How does a small protein grip a surface where aromatic rings, prolines and aliphatic side chains lie among scattered charges? That is the problem this site on a bacterial BrxA/BrxB family bacilliredoxin poses for a 67-residue minibinder. All the structures and binding outcomes described here are computer predictions, not measurements.

Target sequence: MYPEIWVTPMREELTRIGFLQLHTPADVDAALATEGTTLLVVNTFCPHAVLARPAVAQALQSAPRPDHLVTVFAGQDLAPTARARAFLAPYQPSSPAFALFSGGKLIFMMERDQILGRPVEAIAADLAAAFGHFCVASGV

Starting binder, the first working design: IPLIKITLKRAMFSLAAVLTKLSPKEQRKAVKKYAKTMKKSIKDDAEDNGLDFDDLVEDDWFNDKDW

What does A16M do in the binder's first helix, where alanine only grazes the target's E13, V50 and P54?

It is predicted to boost binding and joins the working design. Methionine rests against E13, probably bridging a gap too wide for a methyl group.

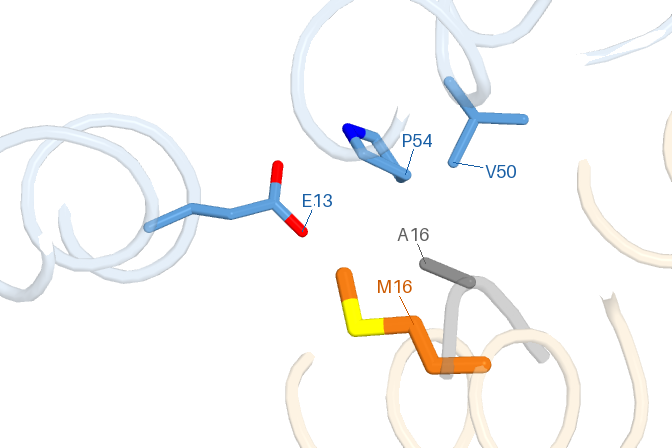
A16M, with the old side chain gray, the new one orange and target residues E13, V50 and P54 blue. Only one of the repeated predictions is pictured each time, with dashes for its possible hydrogen bonds; the text follows the consensus of the predictions, so the two can differ.

What about D66N, in a binder loop where the aspartate has no lasting contact with the target?

This variant is predicted to bind worse, so aspartate stays. Asparagine reaches the target's H48, but that added contact does not explain the decline.

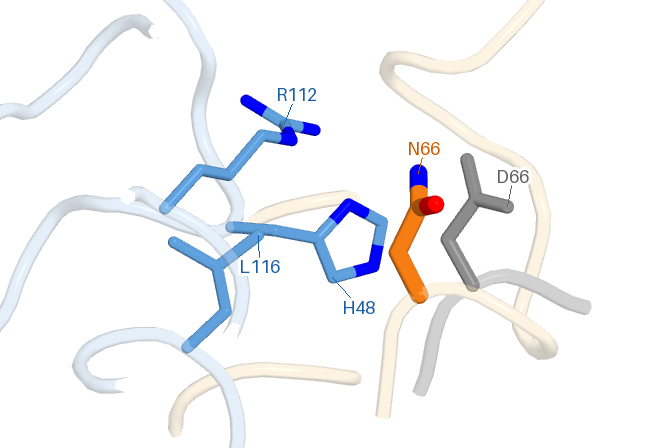
D66N with target residues H48, R112 and L116.

In the binder's second helix, Y34 lies against the target's P47 and V50. How does Y34F fare?

It is predicted to bind far worse and is discarded. The complex cannot be reliably modelled. Only the hydroxyl is removed, which suggests that it matters, although tyrosine's contacts do not reveal why.

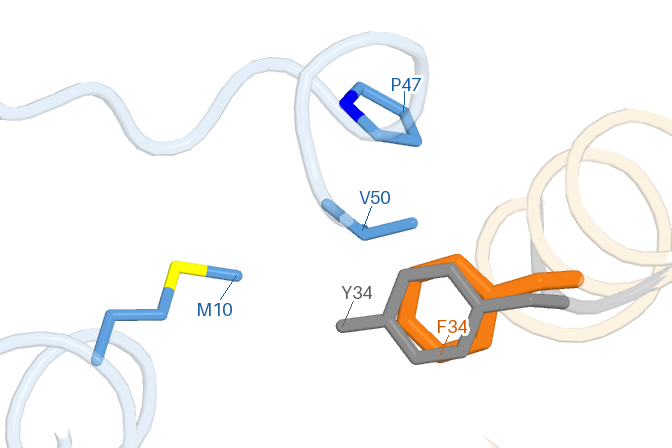
Y34F with target residues M10, P47 and V50.

What happens with W61F, at a loop tryptophan touching the target's Y2, F45, C46 and P47?

The mutation is expected to hurt, and tryptophan remains. No trustworthy bound arrangement emerges; perhaps a single ring cannot span the patch that the larger indole covers.

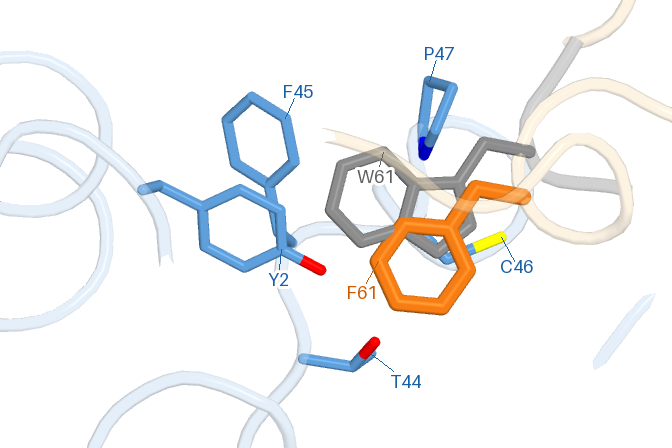
W61F with target residues Y2, F45, C46 and P47.

The binder's D45, in the second helix, hydrogen-bonds to the target's W6. What comes of D45Y?

It is predicted to boost binding and is kept. Tyrosine lies against the target's P3 and W6, while the binder's I1 and K5 gain contacts nearby. Covering these rings seems worth more than the lost hydrogen bond.

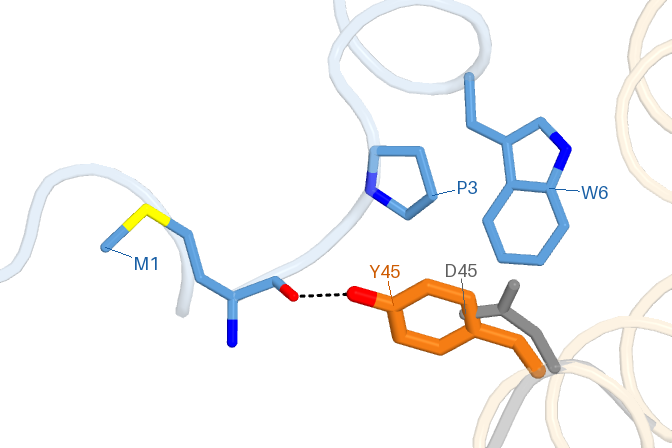
D45Y with target residues M1, P3 and W6, the old binder overlaid on the new pose.

What does D66N do now that the loop aspartate touches the target's L116?

Predicted binding is essentially unchanged, and the mutation is left out. Asparagine touches L116 too. The contrast with its earlier result suggests that a mutation's effect depends on the design around it.

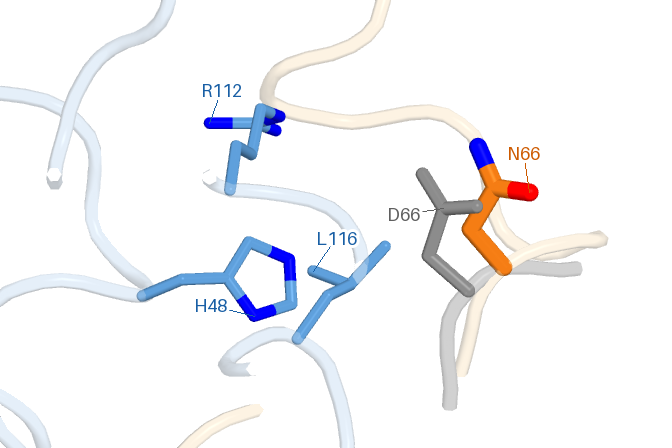
D66N with target residues H48, R112 and L116.

How does M12W fare in the first helix, where methionine meets the target's P9 and M10?

It is expected to make little difference and is not adopted. Tryptophan keeps both partners and adds the target's E13, but the binder's M16 shifts off E13 and other contacts lapse, possibly cancelling the gain.

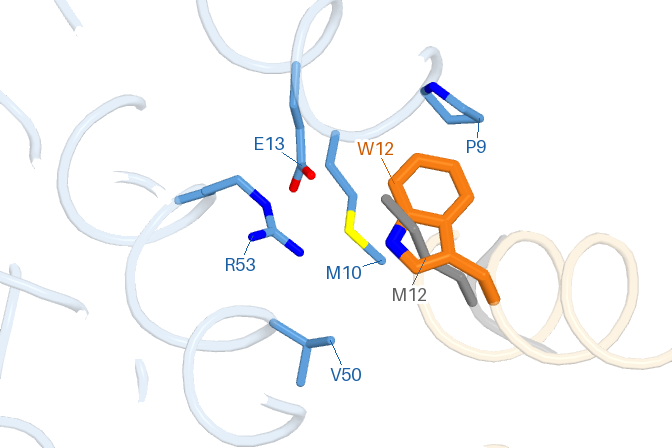
M12W with target residues P9, M10 and E13.

A turn earlier, the binder's K9 touches the target's P9. What follows from K9L?

The variant is predicted to bind better and becomes the working design. Leucine settles against the target's I5 and W6 instead, a nonpolar pair that probably suits it better than a charged lysine.

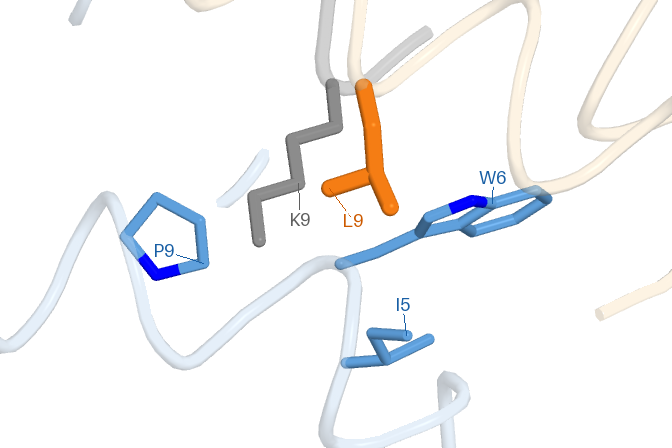
K9L with target residues I5, W6 and P9.

What about M16Y, at the first-helix methionine resting on the target's E13?

Predicted binding holds level, so methionine stays. Tyrosine hydrogen-bonds to the target's E13 and V50 backbone and touches P54. Those bonds may only repay the cost of stripping water from the polar groups.

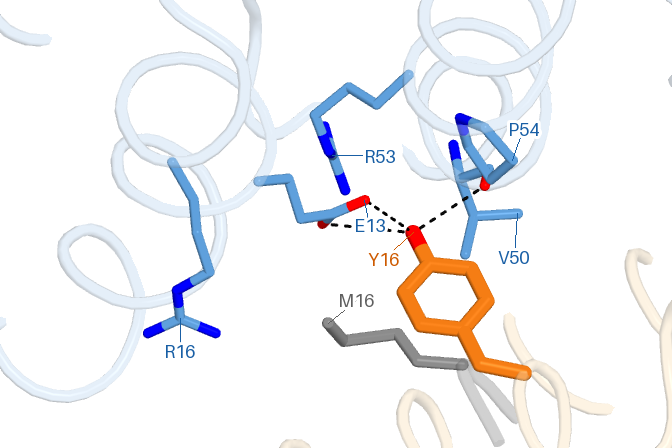
M16Y with target residues E13, V50 and P54.

The binder's M12 now contacts the target's W6 and M10. What does M12Y bring?

It is expected to help and is carried forward. The ring covers the target's P9 and M10, with hydrogen bonds to the P9 backbone and E13. Since tryptophan brings no gain in an earlier design, a well-placed hydroxyl may count for more than bulk.

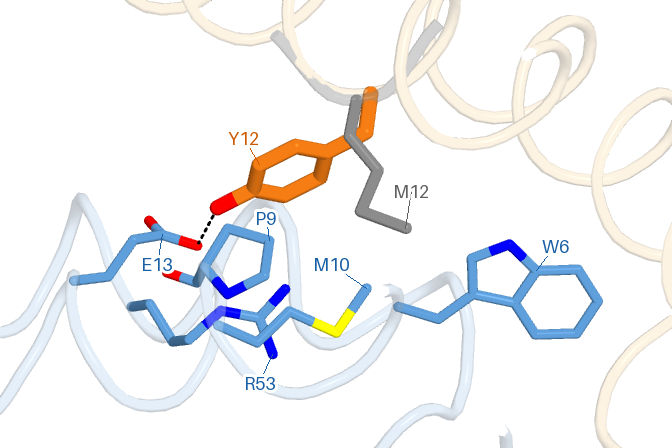
M12Y with target residues W6, P9, M10 and E13.

What does L56A do to a loop residue whose backbone hydrogen-bonds to the target's Y2?

It is predicted to diminish binding, and leucine is retained. The backbone bond survives, but the binder's L8 loses touch with the target's F45, so the leucine at 56 may brace neighbouring parts of the interface.

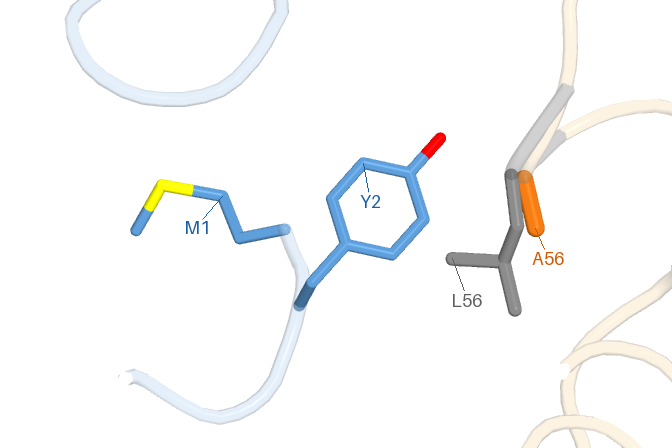
L56A with target residues M1 and Y2.

The binder's second-helix Q27 touches the target's P119 and V120 and hydrogen-bonds to E121 and the V120 backbone. How does Q27F compare?

It is predicted to bind about as well, and glutamine stays. Phenylalanine turns to the target's V50 and L51, apparently exchanging hydrogen bonds for nonpolar contact of similar value.

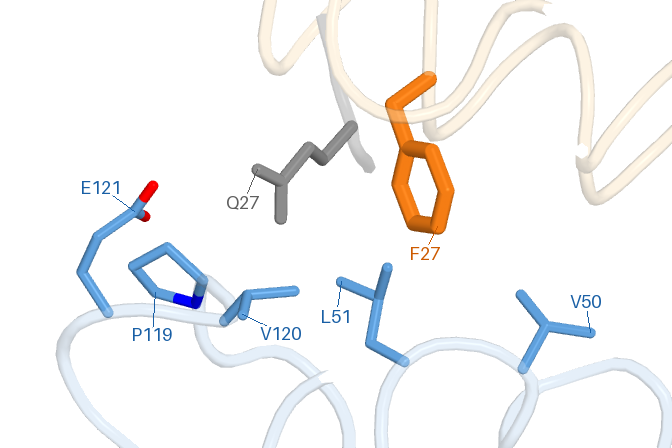
Q27F with target residues V50, L51, P119, V120 and E121.

Further along that helix, I42 sits against the target's F45. What is the effect of I42M?

Little change in binding is expected, so the working design stands. Methionine also reaches the target's Y2, but the binder's L8 and D60 each give up an interaction, which may offset this.

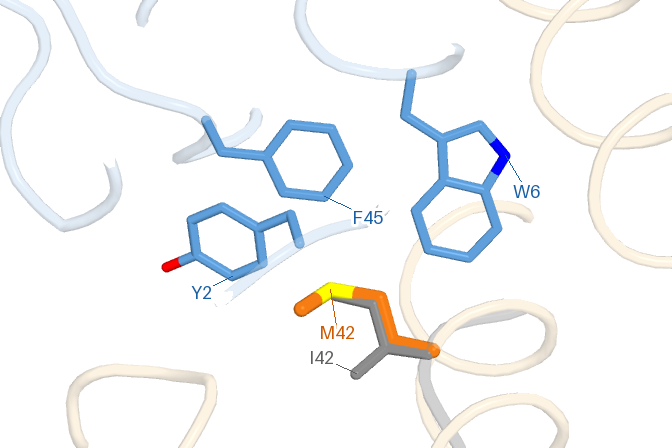
I42M with target residues Y2, W6 and F45.

What about D66H, at the loop aspartate beside the target's L116?

The prediction is neutral, and the variant is set aside. Histidine touches L116 just as aspartate and asparagine do, suggesting that this contact does not require a negative charge.

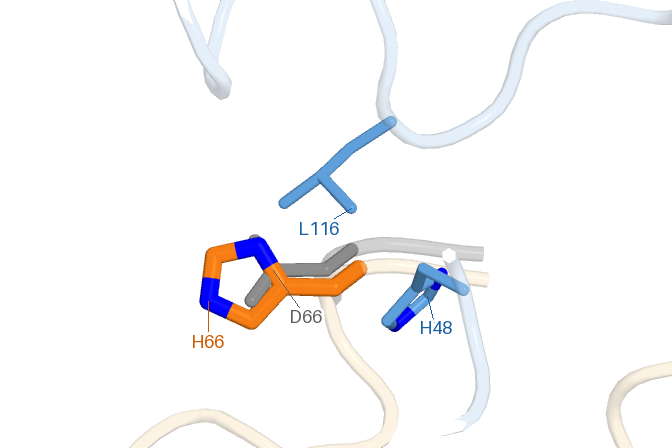
D66H with target residues H48 and L116.

At the binder's C-terminus, W67 leans on the target's H48 and hydrogen-bonds to it. What happens with W67F?

Binding is predicted to improve, and the mutation is kept. Phenylalanine stays against H48 without the hydrogen bond, while the binder's T20 and L56 pick up packing with the target's V120 and Y2, respectively. The smaller ring may let the binder seat more snugly.

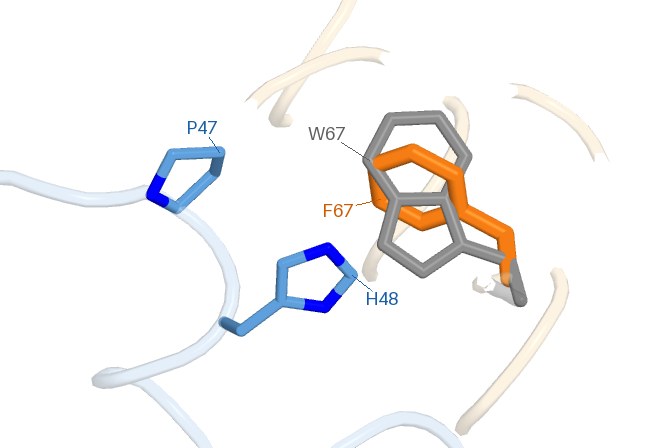
W67F with target residues P47 and H48.

At the opposite terminus, the binder's I1 touches the target's I5. What does I1E do?

It leaves predicted binding much the same and is not taken up. Glutamate finds no stable partner, while the binder's I4 meets the target's W6. The terminal contact appears dispensable.

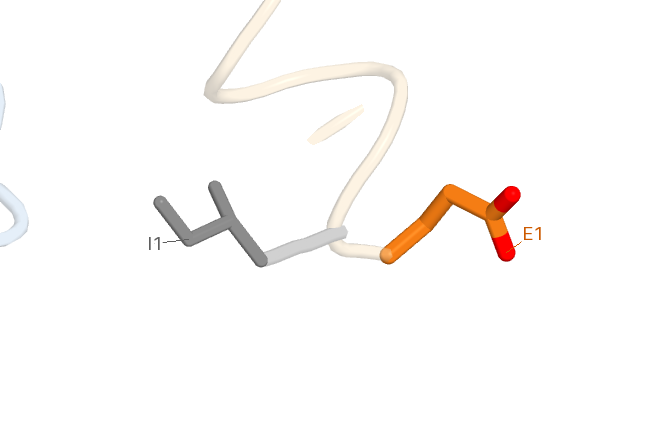
I1E, with the old binder overlaid on the new pose and no target residue near enough to draw.

How does S41M fare in the second helix, where serine touches the target's W6?

It is expected neither to help nor to hurt, so serine remains. Methionine meets the same ring, which other binder residues may already cover adequately.

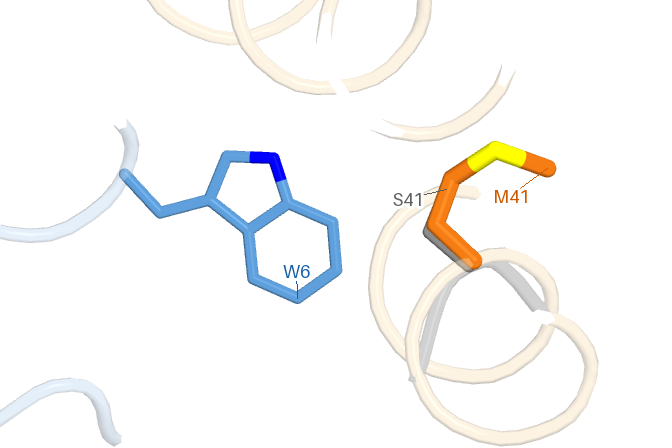
S41M with target residue W6.

The binder's first-helix K5 lies along the target's P3, I5 and W6, its backbone hydrogen-bonded to W6. What results from K5E?

Predicted binding is about the same, and lysine stays. Glutamate preserves all these contacts, probably because they rely on the backbone and side-chain carbons more than on charge.

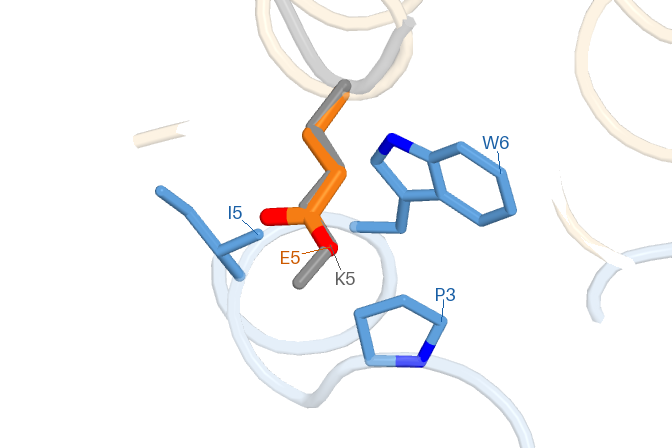
K5E with target residues P3, I5 and W6.

The best design overall carries K9L, M12Y, A16M, D45Y and W67F, and is predicted to bind far better than the start.

Its sequence: IPLIKITLLRAYFSLMAVLTKLSPKEQRKAVKKYAKTMKKSIKDYAEDNGLDFDDLVEDDWFNDKDF

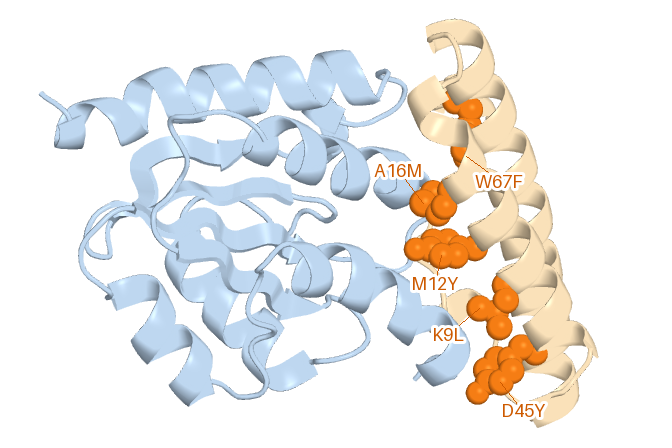
The final complex, with the target pale blue, the binder pale orange and side chains that differ from the start as orange spheres.

The predictions favor nonpolar cover for the target's P3, I5 and W6, supplied by leucine at binder position 9 and tyrosine at 45. They also favor tyrosine at binder position 12, which combines packing with hydrogen bonds, a long side chain such as methionine at 16, and phenylalanine at 67 against the target's H48. Around the target's P47, the binder's Y34 and W61 appear to anchor the interface.

The changes to avoid are phenylalanine at either anchor and alanine at binder position 56. Binder positions 1, 5, 27, 41 and 42 tolerate the alternatives tried, while replacing the aspartate at 66 is neutral at best. Extra bulk or extra contacts alone do not ensure better predicted binding.